# Substitutions in a nanobody directed at SarZ

The target was the HTH-type transcriptional regulator SarZ from Anaerococcus: MTEKHIDFFEFNNSIFSMIREISHKIDLLLQDTANELDITPLQLKMIITLYSNREKAISIGSLGKAIGITGGNISNICKRLEKQGFVKRVRSEEDERVVIVVLTESGEKAAHMVDRYFQTIRDDIPEEGIDVNLKTIVEELEALEALLDKYINRSGLDV

The starting binder was a nanobody (VHH) of 124 residues: QVQLQESGGGLVQAGGSLRLSCTTSGFTDPFFVNSWFRQAPGEEREFVGEILNIGSGTRYADSVKGRFTISRDNAKNTFYLQMNSLKTEDTAVYYCARTDPAYDSEKPENNDPWGQGTQVTVSS

Predicted structure:
Amino acid sequence: MTEKHIDFFEFNNSIFSMIREISHKIDLLLQDTANELDITPLQLKMIITLYSNREKAISIGSLGKAIGITGGNISNICKRLEKQGFVKRVRSEEDERVVIVVLTESGEKAAHMVDRYFQTIRDDIPEEGIDVNLKTIVEELEALEALLDKYINRSGLDV
Amino acid sequence: QVQLQESGGGLVQAGGSLRLSCTTSGFTDPFFVNSWFRQAPGEEREFVGEILNIGSGTRYADSVKGRFTISRDNAKNTFYLQMNSLKTEDTAVYYCARTDPAYDSEKPENNDPWGQGTQVTVSS
């Protein structure tokens, strides 16, 4: 009844505003660590993204797409992280035209410090009244993205 | 290479306070976790708490939460354990230690190096 038929205005207003506010709050949580490392919260997100994908090569282009940055900006940001010793840019062995980004040992330790910092935050928060399943939230957001792809790709709505 | 030295132990009455210091030297890594452990006679080393060397993160064992506070002074290469509302059960040798942030510091085997220890005795 309620969740199978969603009002577009309710959906658009609630979800868009909520996603923006959640993203902002995550940036606030990362701010102290980013400041200590003399980098931006965006650059720290890049380190976290690289760490999450460390078992497979990730190109500069794919990294930019993953964090919502395109074009020359991602390359310049990666150059600054490399200068600070957190990443290395290397040519792909499979395709020399492709530049991949890998974490240095220092970059991996920075990612670990972020994880440890979040652990301390969780331990300081009273467990009573807080019951959030982050895995379920991610899965539902992925499902929502897939649903929106179907809406965008509908052939019967050509205008 | 990396060395840690505790100080500030002693005898204190129950309900009292004591502050331990751990001075560190020889650090080559910019990222590490400092921790406090304690060991009563005949027991295993017990995690007391930790502090990250970057940021404001601390964690404490349930048995000391609200009574003990860990802080650091990076200019002096020192971190501290402030112990308040002491109980006779807090009697132990207190150790400081260091852990790579990739590992769980609560497990004694993940800590290297260790300090020599300082005795804290809480009398009733």

The site considered here was almost entirely helical. On SarZ it combined acidic residues (Asp32, Glu36, Asp123, Asp124), basic ones (Lys109, Arg116) and hydrophobic or aromatic ones (Leu37, Met113, Tyr117), among polar neighbours such as His112, Gln119 and Thr120. Residues are numbered sequentially along each chain, not by an antibody convention.

All structures and outcomes described here were computed, and none was measured. Each candidate carried one substitution in the incumbent, the best design up to that point. The first incumbent, the starting nanobody, could not be placed on SarZ with confidence.

## N53D

When N53D was introduced, the predicted verdict for binding was impairment. The substitution turned a neutral amide in CDR2 into a carboxylate of similar size. Neither version had a reliable binding geometry, so contacts could not explain the loss. Asn53 was retained.

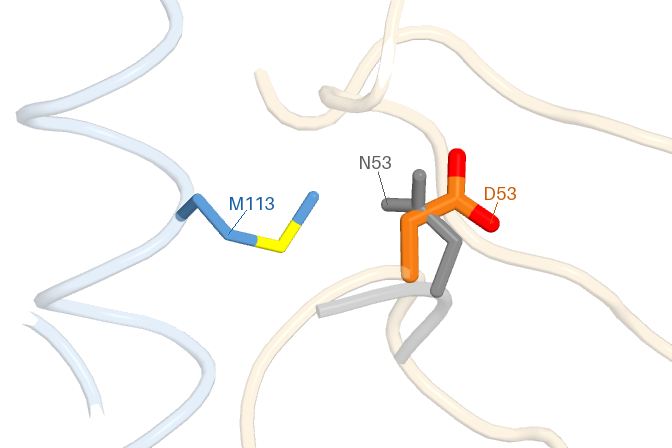
N53D is shown near target Met113, with the old side chain in gray, the new one in orange and the target residue in blue. These views use one predicted model apiece and draw its polar contacts as dashes; the discussion ignores those that don't recur across predictions.

## E50D

The E50D candidate, also built from the starting design, was predicted to be the weaker binder. Aspartate preserved the negative charge at this CDR2 position but shortened the side chain by a methylene group. Reach may have mattered, although neither complex was modelled well enough to show it. Glu50 stayed.

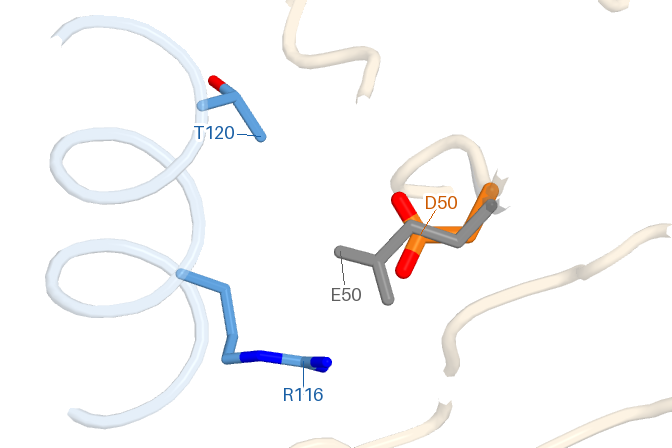
E50D is shown with target Arg116 and Thr120.

## S105F

Following S105F, predicted binding to the target was enhanced. The nanobody now adopted a credible pose, in which Phe105 of CDR3 lay against target Arg116. An aromatic ring offers arginine a broad surface that serine lacks, which may have helped to settle the complex. This candidate became the incumbent.

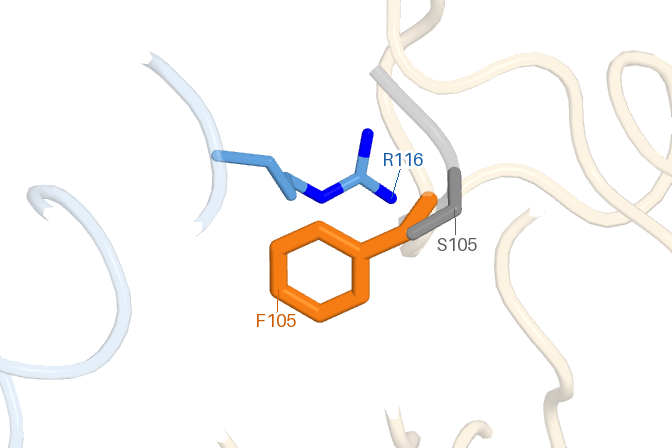
S105F is shown beside target Arg116.

## R59K

The computed outcome of R59K for engagement of the target was a large loss. In the incumbent, Arg59 of CDR2 formed a salt bridge with target Asp123, hydrogen-bonded to Gln119 and rested against Thr120 and Asp123, despite the nearby positive charge of target Arg116. With lysine, the nanobody could no longer be placed reliably. Charge alone thus seemed insufficient, perhaps because lysine lacks the reach and hydrogen-bonding geometry of arginine. Arg59 was kept.

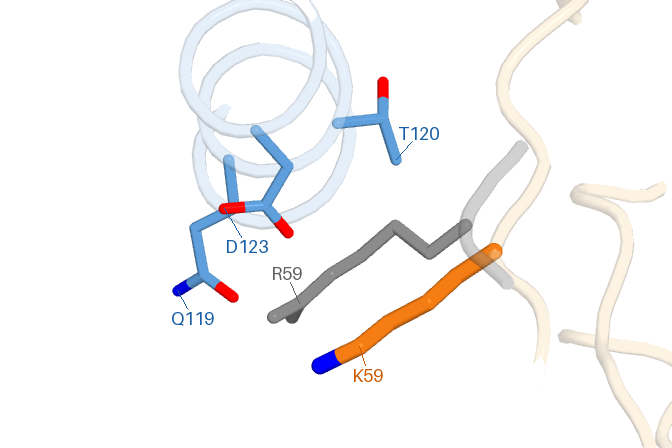
R59K is shown with target Gln119, Thr120 and Asp123.

## Y103K

Y103K was flagged by the prediction as a possible affinity gain. Tyrosine and lysine at this CDR3 position both made a backbone hydrogen bond to target Arg116, so the local contact did not explain the difference. Elsewhere, binder Phe31 came to lie against target Met113, while binder Phe105 lost its contact with Arg116, suggesting a shift in how the loops were seated. Lys103 was carried forward alongside Phe105.

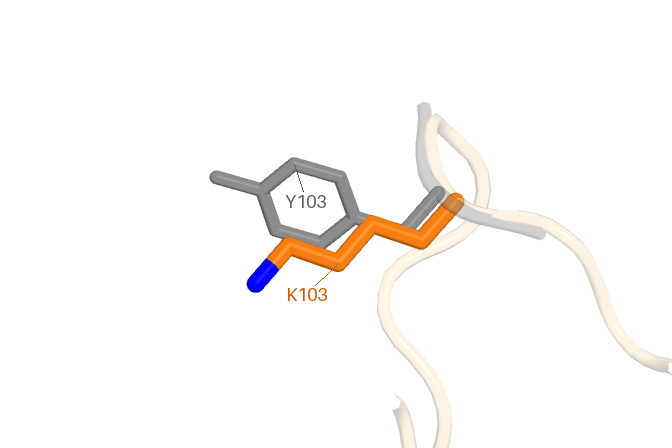
Y103K is shown with no target residue close enough to be drawn.

## R59W

With R59W introduced, the predicted verdict was severe impairment. The indole lay against target Thr120 and Asp123, but arginine's salt bridge to Asp123 and hydrogen bond to Gln119 were gone. Binder Phe105 regained its contact with target Arg116. This packing apparently could not compensate for the missing polar interactions, and the incumbent stood.

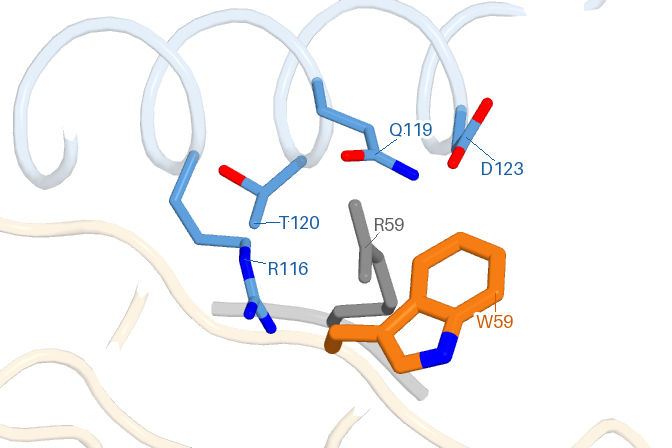
R59W is shown with target Arg116, Gln119, Thr120 and Asp123.

## G55K

Built from the incumbent, the G55K candidate was modelled as a much weaker binder. Gly55 of CDR2 had made a backbone hydrogen bond to target Glu36, whereas the lysine variant had no dependable pose. Although lysine might seem suited to an acidic neighbourhood, the close approach may have left no room for a side chain, or the loop may have needed a conformation peculiar to glycine. Gly55 was retained.

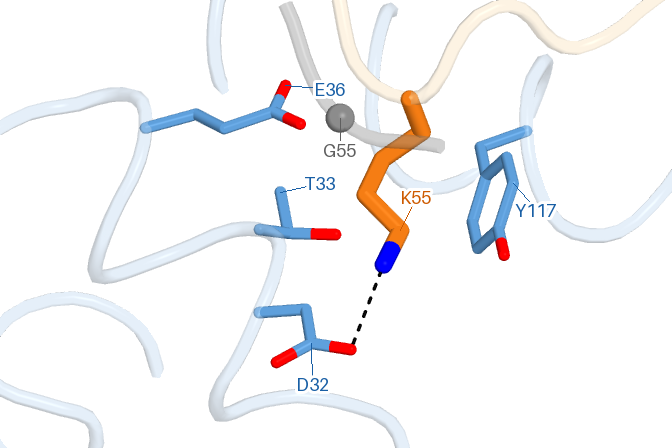
G55K is shown with target Asp32, Thr33, Glu36 and Tyr117.

## L52Y

Following L52Y, predicted binding was sharply reduced. Leu52 of CDR2 had nestled against target Met113, Arg116 and Tyr117, whose nonpolar portions suited a compact aliphatic side chain. With tyrosine, the placement of the nanobody became uncertain, plausibly because the longer, rigid ring and its hydroxyl did not fit there. The candidate was discarded.

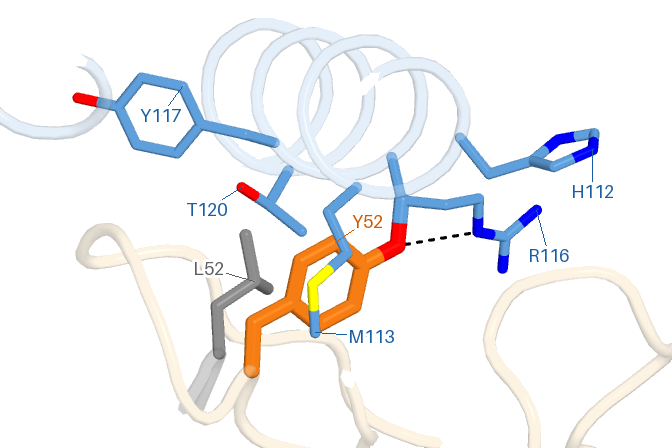
L52Y is shown with target His112, Met113, Arg116, Tyr117 and Thr120.

## R59L

The modelled outcome of R59L for target engagement was a loss. Leucine sat against target Asp123 and Asp124, presenting a nonpolar group to acidic residues and forfeiting arginine's bonds to Gln119 and Asp123. Binder Phe105 again met target Arg116. The penalty was smaller than with lysine or tryptophan, for reasons the contacts did not reveal, but all three results pointed to a specific role for the guanidinium group. Arg59 remained.

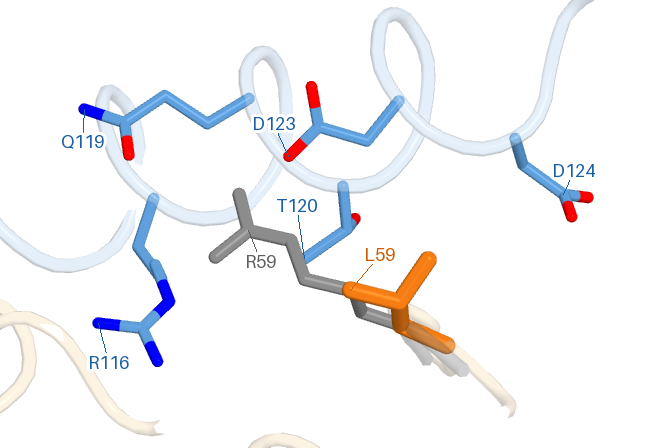
R59L is shown with target Arg116, Gln119, Thr120, Asp123 and Asp124.

## N111Y

The prediction flagged N111Y as a possible gain in affinity. Neither asparagine nor tyrosine at this CDR3 position made persistent contact with SarZ, so the interface offered no direct explanation. An effect on the conformation of the loop was conceivable but not demonstrated. Tyr111 joined Phe105 and Lys103 in the incumbent.

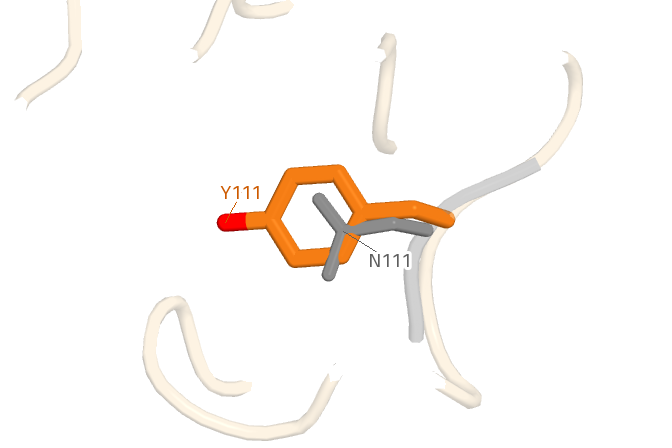
N111Y is shown with no target residue near enough to appear.

## L52Q

When L52Q was introduced, the computed verdict for binding was impairment. Glutamine preserved the contacts with target Met113 and Tyr117 and added a hydrogen bond to the Met113 backbone, but lost leucine's packing against Arg116. Binder Ser56 also gained contact with Tyr117. The cost of partly burying an amide may have outweighed these additions. Together with L52Y, this suggested a preference for a nonpolar side chain of moderate size, and Leu52 was kept.

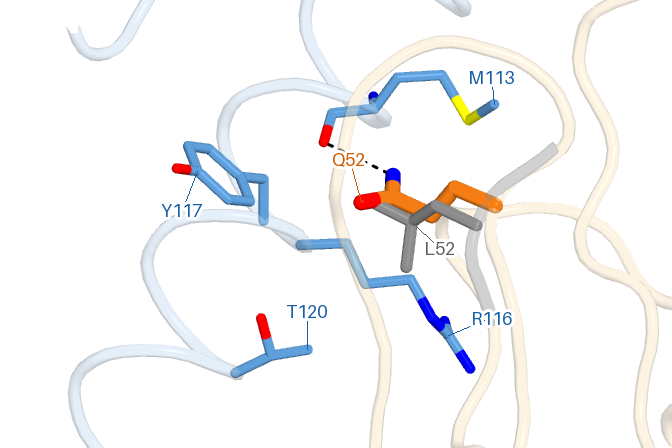
L52Q is shown with target Met113, Arg116, Tyr117 and Thr120.

## K103R

The K103R candidate was predicted to bind neither more strongly nor more weakly than the incumbent from which it was built. The backbone hydrogen bond to target Arg116 persisted, as it had for tyrosine and lysine. Whatever favored lysine over tyrosine, possibly charge or flexibility, seemed to be shared by arginine. Lys103 stayed.

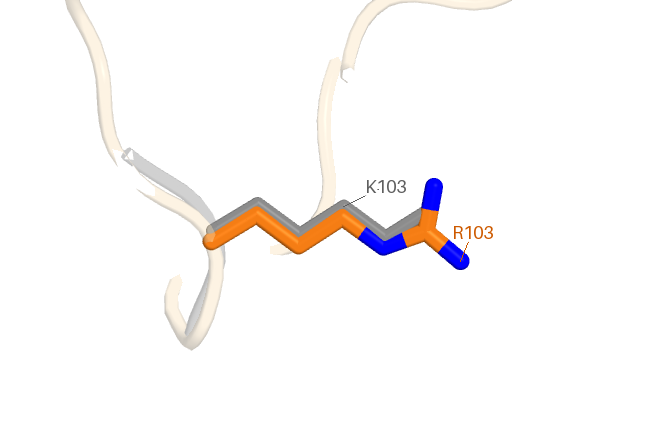
K103R is shown with no target residue within drawing distance.

## A102N

Following A102N, predicted binding was essentially unaltered. Both alanine and asparagine at this CDR3 position leaned on target His112, and the added amide found no new partner. The position appeared to tolerate the larger side chain without benefiting from it, and Ala102 was retained.

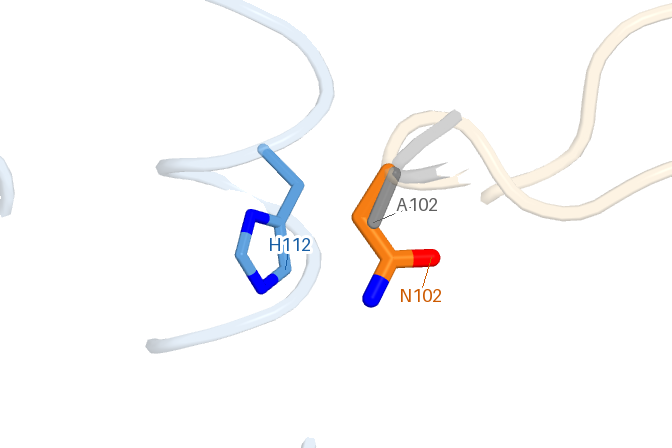
A102N is shown beside target His112.

## T58H

The expected outcome of T58H for engagement of the target was no appreciable change. Thr58 of CDR2 only grazed target Thr120, and histidine did the same. So peripheral a side chain probably contributed little in either form. The incumbent was unchanged.

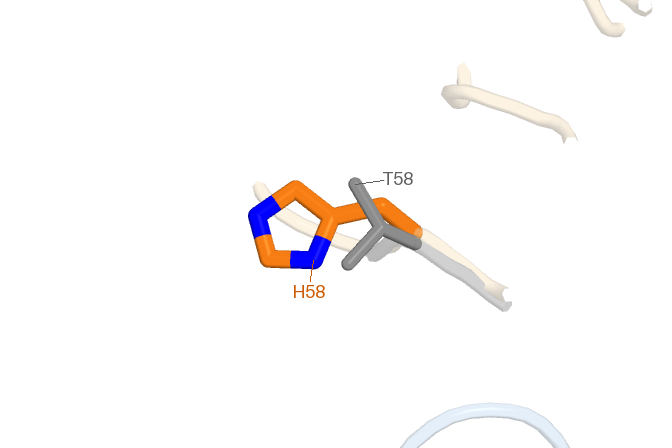
T58H is shown with no target residue close enough for inclusion.

## D100E

D100E was flagged as probably neutral for predicted affinity. Asp100 of CDR3 made only marginal contact with target Arg116. Despite its extra length and complementary charge, glutamate remained equally marginal and formed no salt bridge. Asp100 was kept.

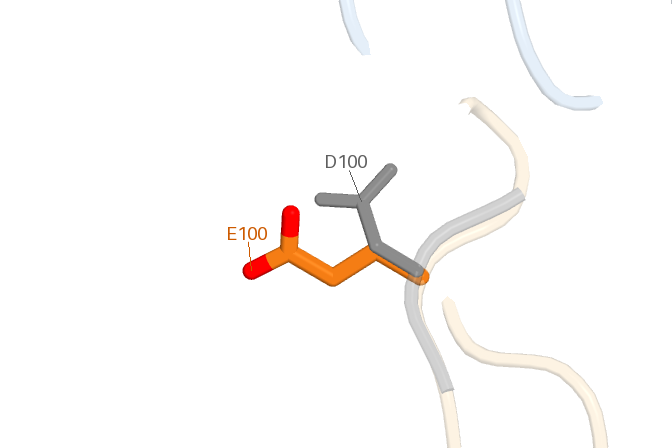
D100E is shown with no target residue near enough to be drawn.

## The design carrying Y103K, S105F and N111Y

The best design overall had the following sequence: QVQLQESGGGLVQAGGSLRLSCTTSGFTDPFFVNSWFRQAPGEEREFVGEILNIGSGTRYADSVKGRFTISRDNAKNTFYLQMNSLKTEDTAVYYCARTDPAKDFEKPENYDPWGQGTQVTVSS

It was predicted to bind far better than the starting nanobody, although its modelled interface was only moderately confident. All three retained substitutions lay in CDR3. Of these residues, only Lys103 made steady contact with SarZ in the final model, through a backbone hydrogen bond, so their benefit may have been largely indirect.

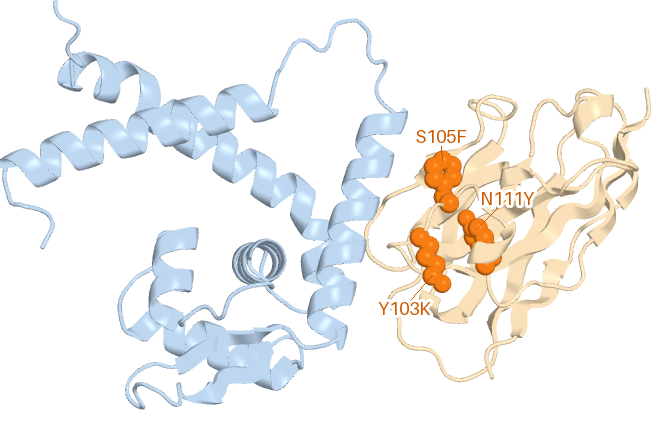
The whole final complex is shown with the target in pale blue, the binder in pale orange and the side chains that differ from the start as orange spheres.

## What the predictions favored at this site

The predictions favored a nonpolar centre bordered by matched polar groups. Binder Leu52 lay against target Met113, Arg116 and Tyr117, and fared better than a bulkier or a polar replacement. Binder Phe31 covered target Leu37, Ser106, Lys109 and Ala110, binder Ile54 met Thr33 and Leu37, and binder Pro101 met His112 and Met113. Target Arg116 was engaged by packing from binder Val33, backbone hydrogen bonds from Pro101 and Lys103, and a salt bridge from Glu50, where the shorter aspartate had fared worse in the starting design.

Around this centre, the models favored arginine at binder position 59, facing target Gln119 and Asp123, and glycine at position 55, beside target Glu36. Binder Asp29, Ser56 and framework Arg72 paired with target Lys109, Asp32 and Glu36, respectively, although these positions were never varied. In CDR3, a basic residue was preferred at 103 and aromatic residues at 105 and 111, while the substitutions tried at binder positions 58, 100 and 102 made little difference.

The changes to avoid, on these predictions, were replacements of binder Leu52, Gly55 or Arg59 and, with less structural support, aspartate at 50 or 53. In CDR2, neither conserving a charge nor adding a hydrogen bond was enough to preserve predicted binding.